# A nanobody against a helix-turn-helix protein, mutation by mutation

The starting design was a 122-residue nanobody set against a patch of loops and strands on its target, a DNA-binding helix-turn-helix protein from Peptostreptococcaceae. Nothing here was measured: the structures were computed, and each outcome reflects how a prediction model rated the variant's interface.

Target sequence: MLGERIRNFRKNKSITLQQLSDETGLSIGYISQIERNLVDPSLSSLRKISKSLDIPTYLLMETEKYSDDLTTKSGDVIMMKQPNSTVEYHLLTPMPNETFIPKSLAIKFFLDPKSCDGDFPVIHESEEIVMLEKGEVIIHLPDEDIKLSVGDTTIIKSNIPHIIENLTDDIAIGLSIFTPAIWKFPFSK

Starting nanobody: QVQLQESGGGLVQAGGSLRLSCAVSGSLSSMFYVGWYRQAPGKQREFVASIFRSGSTRYRDSVKGRFTISRDNAKNTVYLQMNSLKPEDTAVYYCNAFDADARYDEDGYNYWGQGTQVTVSS

This is the structural model for those sequences.
């Protein structure tokens, strides 16, 4: 499983065993054995491989096989909610696989009344477009607070710390679009 | 490297008051967010109160009206004034701070203190 995933990502990026060996410092023989599931790689080796392939390490470890479809049907939406979380996410864009890694991530968020979208602020490389469909939210930024009402849209620039708050008694529902896509879910902080 | 040091915990009778302090070793004015969290034995850590760099404040519903968070940038200290304390407020209280100048690809922007014990006797 792991070895096949590594091989598929490598081949889809048109990277030879020699190129991967050169960039990671791992021998061709060792990488070949890993790809054939003949040895279990160390976490250090996995990190070197994923860095060379320009993918997050968790994507190599992902065991769930996702559809190749580019269309996400409402009945097939992946829903994410951490235990004790006040926010639920629906993934609108396809999950990455060996043949396609989307450049953007779109999610729908459902933010409980009188809550924040996380325990504390977050920061990420991605620009984040936030569009509000229901309710209202306040986006706390270092230098300002931005209030969004239904139909409003804003962008949070790359590398700007923020937290989204719902001060109202009603659920807030909106969309967030991240470019580049974020594949590490907040749970694994 | 920023360090947070909580103080002001202790044993108090129900109905009493305590003031917790969180001393920030760096510049408090560079923190986007400072929050107080608490954890009782066998329970998950929970949000209590926070103050943003803008001065906006946020409180857990069960403490609203009883607790007040404030900041003193000159002393690099954030305070949690806790009034009308109840036995259910018994927990270890932690300070958390998030750097305004954080970068996504660096460590050292989300800081936690060691905690201070608050015990409210009935």
């Amino acid at each position: 499983m792991l070895g096949e995933r590594i091989r598929n990502f490598r081949k889809n990026k048109s990277i030879t065993l020699q190129q991967l060996s050169d960039e990671t410092g791992l021998s061709i023989g060792y990488i070949s054995q890993i790809e054939r599931n003949l040895v279990d790689p160390s976490l250090s080796s996995l990190r070197k491989i994923s860095k060379s392939l320009d993918i997050p390490t968790y994507l190599l470890m992902e065991t769930e096989k996702y559809s190749d479809d580019l269309t996400t049907k409402s009945g097939d939406v992946i829903m994410m909610k951490q235990p004790n979380s006040t926010v639920e996410y629906h993934l609108l864009t396809p999950m990455p696989n060996e043949t396609f890694i989307p450049k953007s991530l779109a999610i729908k968020f459902f933010l409980d009344p009188k809550s924040c979208d996380g325990d504390f602020p977050v920061i990420h490389e991605s620009e984040e477009i936030v569009m509000l469909e229901k309710g209202e939210v306040i986006i706390h930024l270092p230098d300002e607070d931005i209030k969004l009402s239904v139909g409003d849209t804003t962008i949070i620039k790359s590398n700007i710390p923020h937290i989204i708050e719902n001060l109202t008694d009603d659920i807030a529902i909106g969309l967030s679009i991240f470019t580049p896509a974020i594949w590490k879910f907040p749970f694994s902080k | 490297q920023v360090q947070l040091q909580e103080s002001g915990g202790g044993l108090v009778q129900a109905g009493g008051s305590l003031r917790l302090s969180c001393a920030v070793s760096g510049s408090l004015s560079s923190m986007f967010y400072v929050g107080w969290y608490r954890q009782a034995p066998g329970k998950q850590r929970e949000f209590v109160a926070s103050i943003f760099r803008s001065g906006s404040t946020r409180y857990r519903d069960s403490v609203k009206g009883r607790f007040t968070i404030s900041r003193d940038n000159a002393k690099n200290t954030v305070y949690l004034q806790m009034n009308s304390l109840k036995p259910e407020d018994t927990a270890v209280y932690y300070c958390n701070a998030f750097d305004a100048d954080a970068r996504y690809d660096e460590d050292g922007y989300n800081y936690w203190g060691q905690g201070t014990q608050v015990t409210v006797s009935s």

Numbering runs sequentially along each chain and follows no antibody scheme. In the binder's CDR1, F32 lay among target P121, H140, L141, P142, P161 and H162, and Y33 rested on target P121. In CDR2, F52 covered target H140 and I163, while R53, S56 and R58 met the target's acidic D143, D145 and E165, respectively. CDR3 ran along the target loops containing P121 to E125 and N159 to P161. From the framework, Y37 hydrogen-bonded to the backbone of target D119.

## CDR2 at the acidic patch, and the CDR3 loop

Trial 1 combined R53→S and S54→R in CDR2 with D99→P in CDR3, and predicted affinity was higher. R53 had formed a salt bridge with target D143, whereas serine only grazed target P142. The new R54 lay along target D143 and E144, hydrogen-bonded to the D143 backbone and formed a salt bridge with D145, which S54 had hardly reached. A long, positive side chain plausibly suited this run of acids.

P99, like the aspartate before it, only brushed target P161. Elsewhere, binder Y33 and Y37 gained contact with target F120 and binder A100 with target P142, while S56 lost its hydrogen bond to target D145. The gain could not be assigned to any one mutation, and all three were carried forward as the current lead.

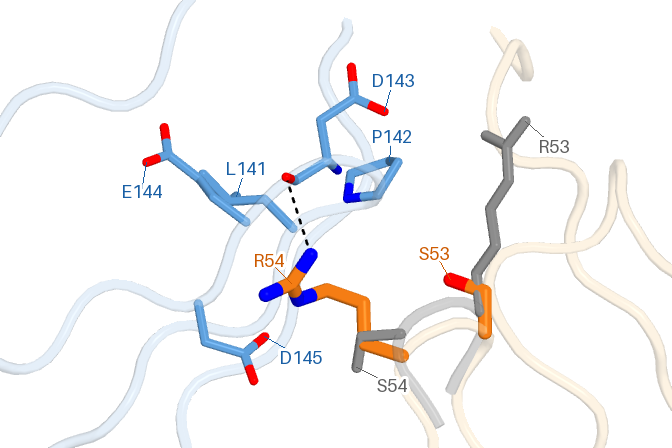
S54→R and R53→S beside target L141 to D145, with old side chains in gray, new ones in orange and target residues in blue. In every panel, a dashed line is a polar contact in that particular model; a bond that most other predictions lack is treated as absent in the text.

Trial 2, Y104→R in CDR3, was predicted to be harmless. The tyrosine had rested against target I123, H124 and E125, with a backbone hydrogen bond to target N159. Arginine found no lasting partner, and binder R103 also left target N159. These contacts apparently contributed less than their extent suggested. With no gain, the current lead stayed as it was.

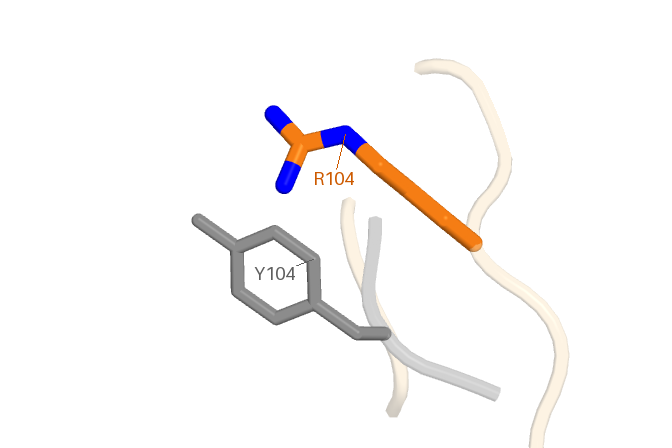
Y104→R, with the old binder laid onto the new pose and no target residue near enough to draw.

In trial 3, Y104→F left predicted affinity about the same and was not kept. Phenylalanine lost target I123 but retained H124, E125 and the backbone bond to N159. The hydroxyl seemed dispensable, and a bond made through the main chain does not require it.

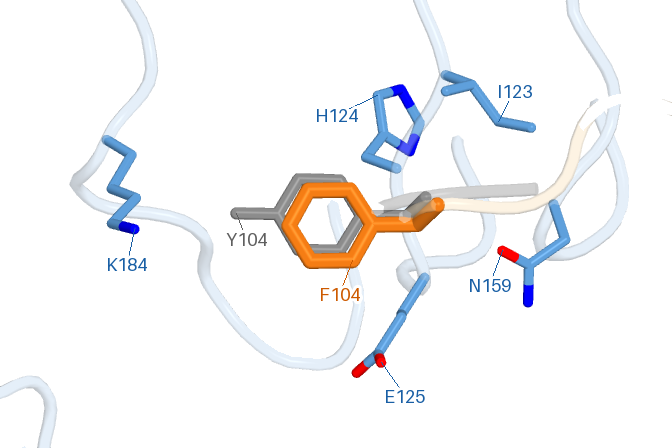
Y104→F with target I123, H124, E125, N159 and K184.

Trial 4 introduced P99→V, A100→Y and R103→K in CDR3, and the modelled interface deteriorated sharply. A100 had touched target P142; the much larger tyrosine instead reached target I123 and P161 and bonded to the N159 backbone. Neither V99 nor K103 held a stable contact. The pose shifted, with binder Y33 losing target F120 and binder Y104 losing target I123 and H124. The variant was dropped, and this trial alone could not show which mutation was responsible.

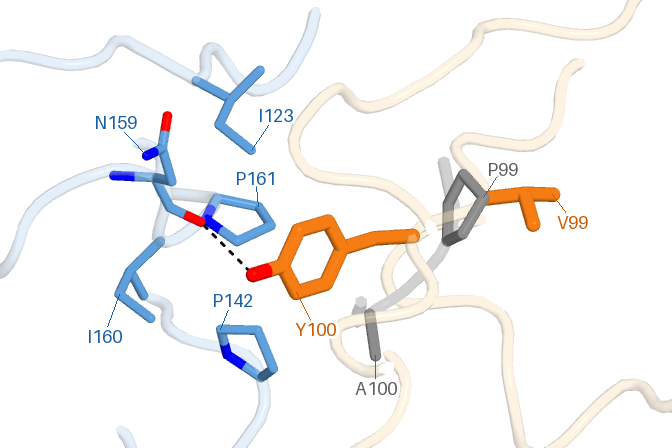
A100→Y and P99→V with target I123, P142, N159, I160 and P161.

Trial 5 isolated P99→V, which was predicted to impair binding severely and was also discarded. Proline had only skimmed target P161, and valine had no consistent partner, so little direct contact was at stake. Further along the loop, however, A100, R103 and Y104 lost target P142, N159 and I123, respectively, although N110 gained target F120. Proline restricts the backbone, and a reasonable inference is that it held CDR3 in a useful shape. This mutation sufficed for a large loss, leaving the effects of its companions in trial 4 unresolved.

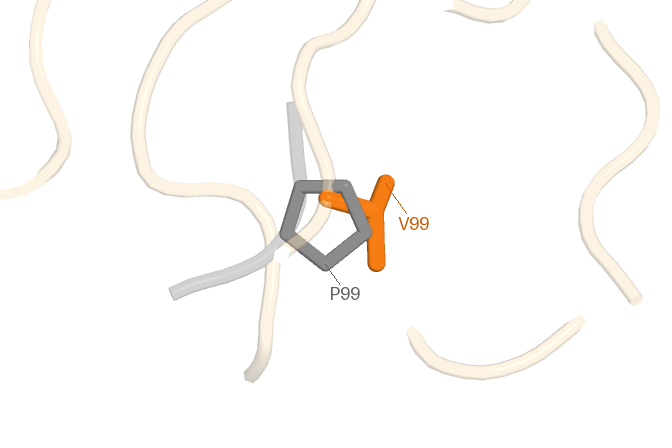
P99→V, with no target residue within drawing range.

## The rings facing the target's prolines

For trial 6, F32→D in CDR1, the predicted effect was strongly negative. Aspartate kept target P142 and P161 but lost P121, H140, L141 and H162. Binder F52 and R54 made new contacts around target L141, while R54's bond to the target D143 backbone disappeared, as did the contacts of Y33 with target F120 and F98 with target V122. Aromatic rings sit well against proline and histidine. A short carboxylate probably both underfilled this site and was costly to remove from water. F32 was retained.

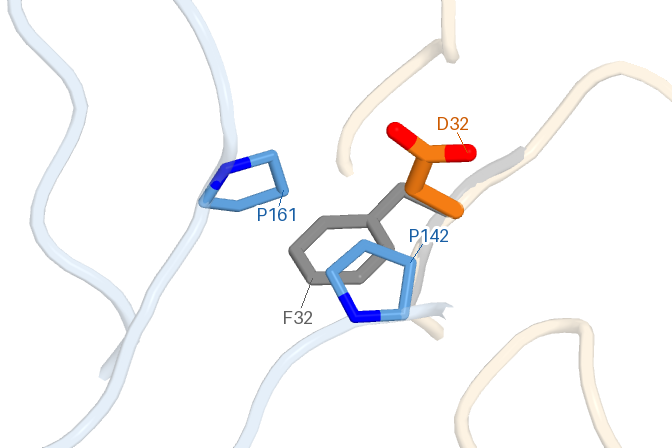
F32→D with target P142 and P161, the old binder superimposed on the new pose.

Trial 7, F98→V in CDR3, was predicted to improve binding and became the current lead. Phenylalanine had spanned target P121, V122, I123 and P161, whereas valine touched only P161. The contacts did not explain the gain. The ring may have been crowded, or the branched valine may have better suited the backbone next to P99.

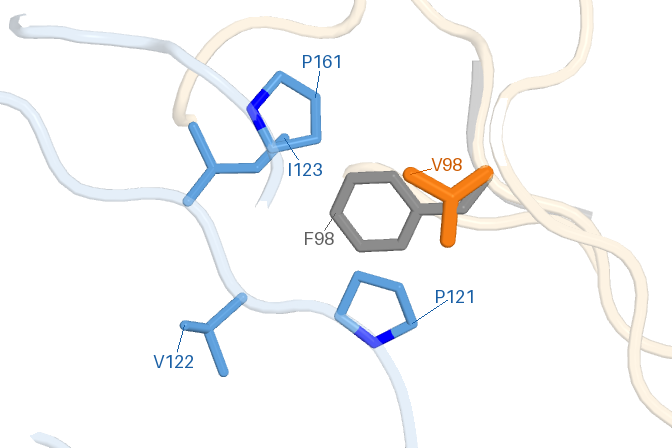
F98→V with target P121, V122, I123 and P161.

## The acidic patch and the far end of CDR3

Trial 8 made R54→K in CDR2, with essentially no change in predicted affinity. Lysine lay against target E144 without arginine's backbone bond to D143 or salt bridge to D145. Those particular bonds thus appeared unnecessary, and a positive charge near the acids may have been enough. The current lead kept arginine.

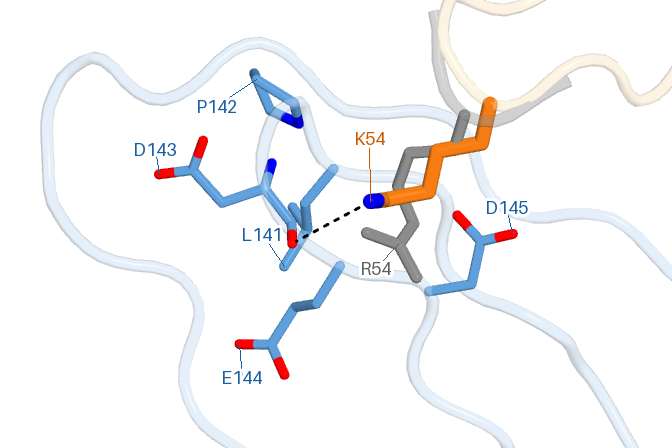
R54→K alongside target L141, P142, D143, E144 and D145.

Trial 9 repeated Y104→F, now with V98 present, and the predicted effect was again neutral. Phenylalanine preserved the contacts with target I123, H124 and E125 and the backbone bond to N159, further evidence that the hydroxyl added little. It was not adopted.

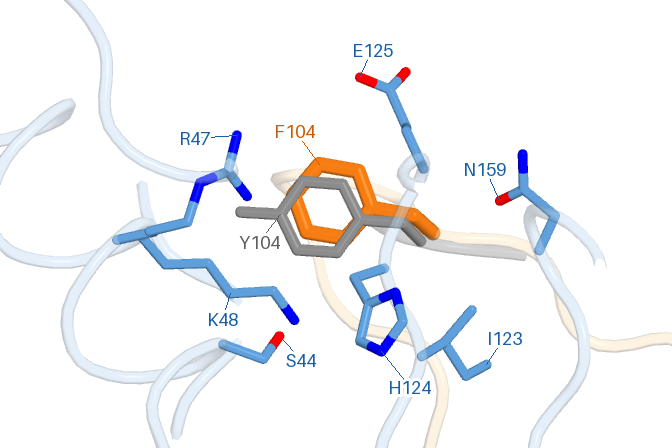
Y104→F with target S44, R47, K48, I123 to E125 and N159, the old binder laid onto the new pose.

In trial 10, R103→V, Y109→M and N110→Y in CDR3 together lowered predicted affinity. V103 still touched target N159. Methionine kept target I123 but lost the contact Y109 had made with target V122. Y110 lay on target F120, which asparagine had only grazed, and bonded to the target P121 backbone. A flexible methionine may have been a poor substitute for a flat ring, but the mutations were not separated, and none was kept.

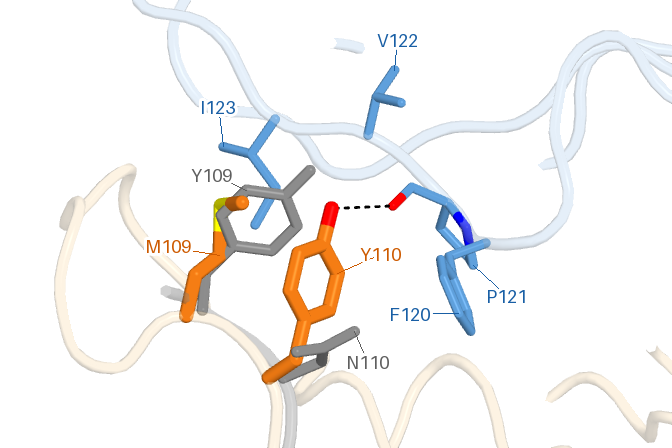
Y109→M and N110→Y with target F120, P121, V122 and I123.

## The strand surface and the loop around target F120

With F52→L in CDR2, trial 11 improved the modelled interface and supplied the current lead. Leucine covered the same target strand residues as phenylalanine, H140 and I163, so the visible differences lay elsewhere. Binder Y33 gained packing against target D119 and I163, and Y109 against target F120, while Y37 lost target F120 and V98 lost target P161. The smaller hydrophobic side chain perhaps gave its neighbours room to settle.

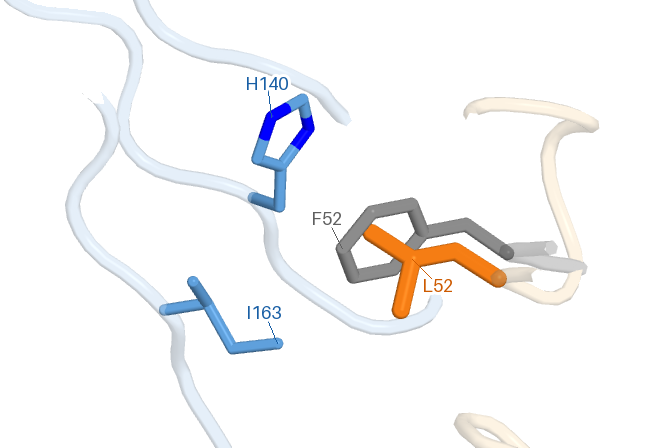
F52→L with target H140 and I163.

Trial 12, Y109→F in CDR3, was predicted to make little difference and was not retained. Tyrosine had by now been hydrogen-bonding to the backbone of target P121 and I123. Phenylalanine gave up those bonds but stayed against target F120 and I123. An interface hydrogen bond replaces one to water, which may explain why the hydroxyl offered so little net benefit.

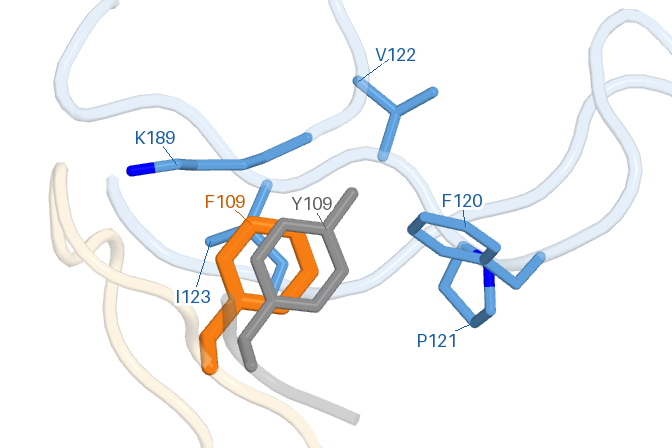
Y109→F with target F120 to I123 and K189.

Trial 13 joined Y33→D in CDR1 to A100→V and Y109→F in CDR3, and predicted affinity was far lower. The variant could not be placed reliably on the target, so its contacts were unknown, and it was set aside. Y33 had touched target D119, F120, P121 and I163, and A100 had sat against target P142. Because Y109→F alone was tolerated, suspicion fell on the other two mutations or on the combination. Aspartate might have been repelled by target D119, and valine might have crowded target P142.

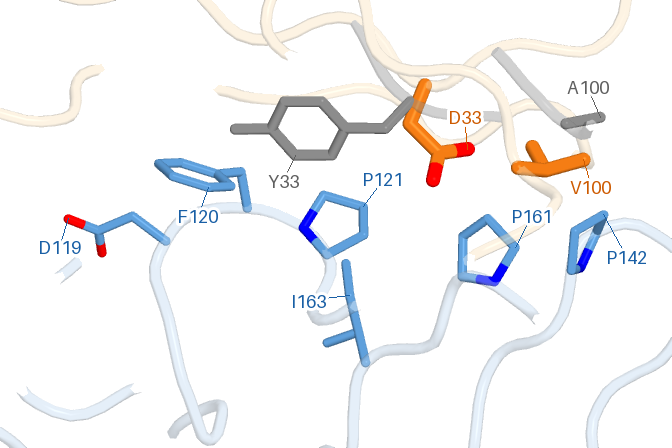
Y33→D and A100→V, with the variant laid onto the earlier design's pose beside target D119, F120, P121, P142, P161 and I163.

## The CDR2 flank and the middle of CDR3

Trial 14 combined R54→I and R58→Y in CDR2 with Y104→L in CDR3, a set predicted to be very harmful. Isoleucine gave up arginine's bonds to the acidic patch and only brushed target H140 and D145. Of Y104's target partners, leucine kept just I123. Y58 retained target C116 and added hydrogen bonds to target H140 and E165, but binder L52, A100 and R103 lost target I163, P142 and N159, respectively. Removing the charge at position 54 was a plausible cause, consistent with the tolerance for lysine, though it was never tested alone. The current lead stood.

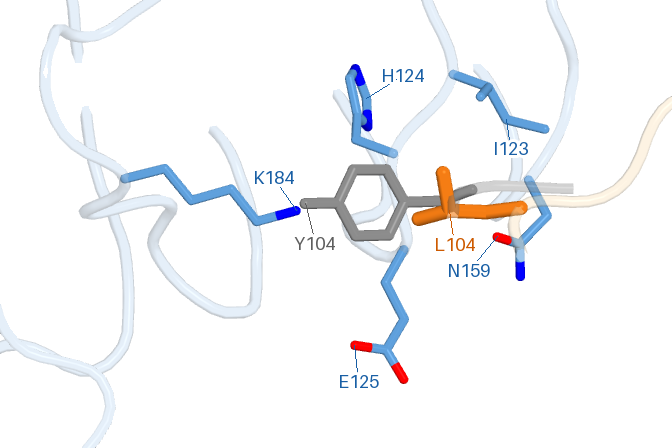
Y104→L with target I123, H124, E125, N159 and K184.

Predicted affinity held roughly steady in trial 15, R58→H. Arginine had been touching target C116; histidine kept that contact and hydrogen-bonded to target E165, as did binder S56. Meanwhile, framework Y37 lost its packing against target D119. The extra polar bonds brought no evident advantage, and R58 stayed.

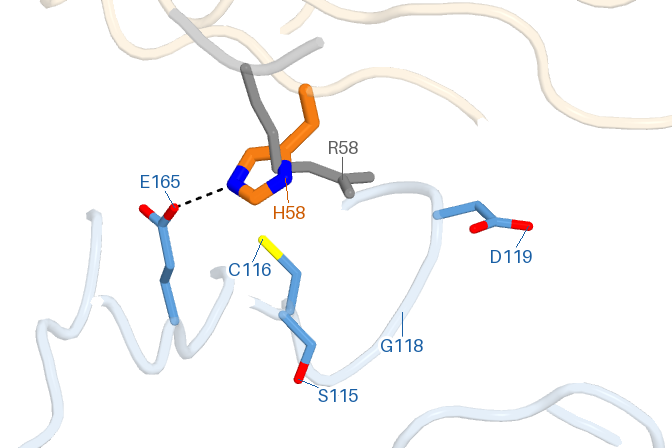
R58→H with target S115, C116, G118, D119 and E165.

Trial 16, A102→Y in CDR3, had a negative predicted effect and was rejected. Alanine had been in light contact with target I123, N159 and P161. Tyrosine settled on I123, while binder Y104 lost target I123 and H124 and R103 lost target N159. Similar losses had been harmless in trial 2, so they were an incomplete explanation; the bulky ring may also have strained the loop.

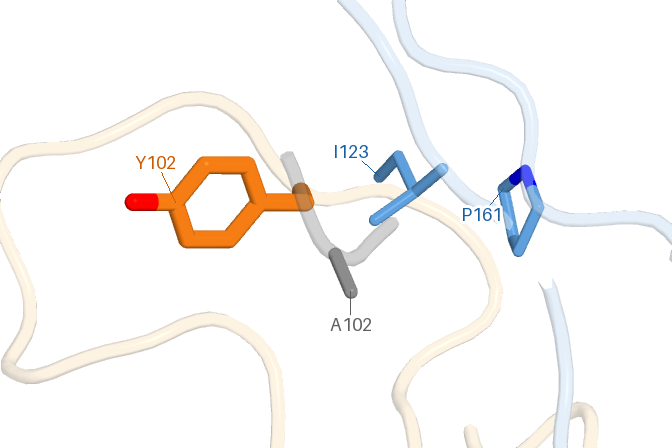
A102→Y with target I123 and P161.

In trial 17, S56→G in CDR2 was predicted to be neither helpful nor harmful. Serine had scarcely reached target H140 and E165, and glycine made no persistent contact. Although binder L52 lost target I163, the serine side chain seemed to matter little. The current lead was unchanged.

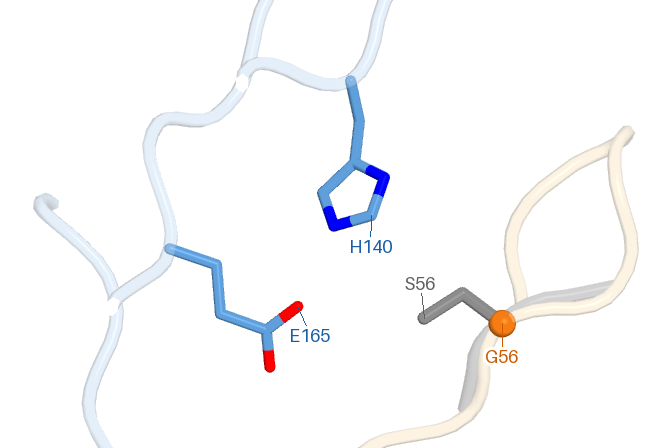
S56→G with target H140 and E165.

## CDR1 beside target D119

Trial 18, Y33→F, left the modelled interface about as good as before and was not carried forward. The ring stayed on target P121 and I163 but lost D119, including the backbone hydrogen bond, and F120. Binder Y37 and N96 picked up target F120 as Y109 left it, F32 gained target I163, and Y37 stopped packing against target D119. The hydroxyl appeared replaceable, perhaps because nearby residues compensated.

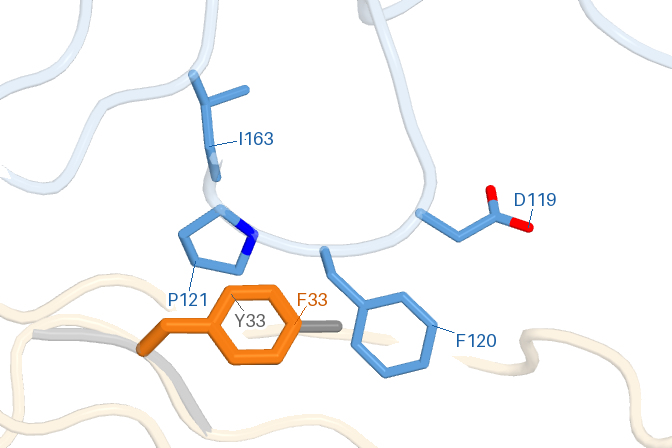
Y33→F with target D119, F120, P121 and I163.

## The interface as a whole

The best design overall came from trial 11 and carried F52→L, R53→S, S54→R, F98→V and D99→P. Its predicted affinity was far higher than that of the starting design, and its interface was modelled with confidence. Its contacts also included framework F47 against target D119 and a salt bridge between binder E106 and target K184.

Final nanobody: QVQLQESGGGLVQAGGSLRLSCAVSGSLSSMFYVGWYRQAPGKQREFVASILSRGSTRYRDSVKGRFTISRDNAKNTVYLQMNSLKPEDTAVYYCNAVPADARYDEDGYNYWGQGTQVTVSS

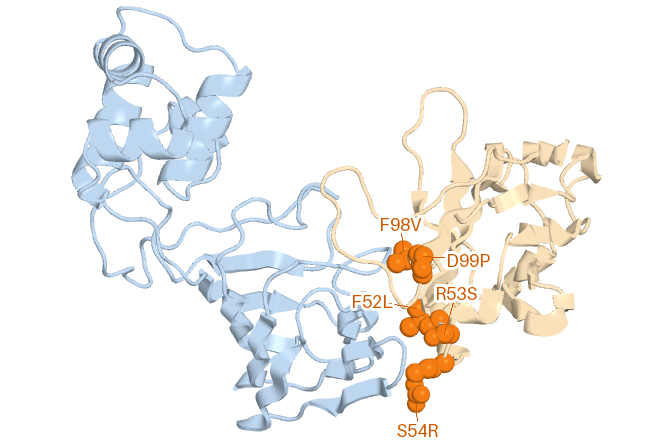
The whole final complex, with the target in pale blue, the binder in pale orange and side chains that differ from the start as orange spheres.

The predictions favored a binder with an aromatic ring at position 32, among the target's prolines and histidines, and proline at 99, probably to shape CDR3. They preferred moderate hydrophobic side chains, leucine at 52 and valine at 98, to phenylalanine. At 54, facing target D143 to D145, positively charged arginine and lysine served about equally. Rings at binder positions 33 and 109 covered the target loop from D119 to I123, and either could lose its hydroxyl. Positions 56, 58 and 104 tolerated the single mutations tried.

The predictions argued against aspartate at 32, valine in place of P99 and a bulky ring at 102. Less certainly, since these changes came only in groups, they also disfavored an acid at 33, larger residues at 100, a hydrophobic residue at 54 and loss of the ring at 109. Added hydrogen bonds were no assurance of higher predicted affinity: this target appeared to reward well-fitted nonpolar side chains, a constrained CDR3 and a positive charge near its acidic patch.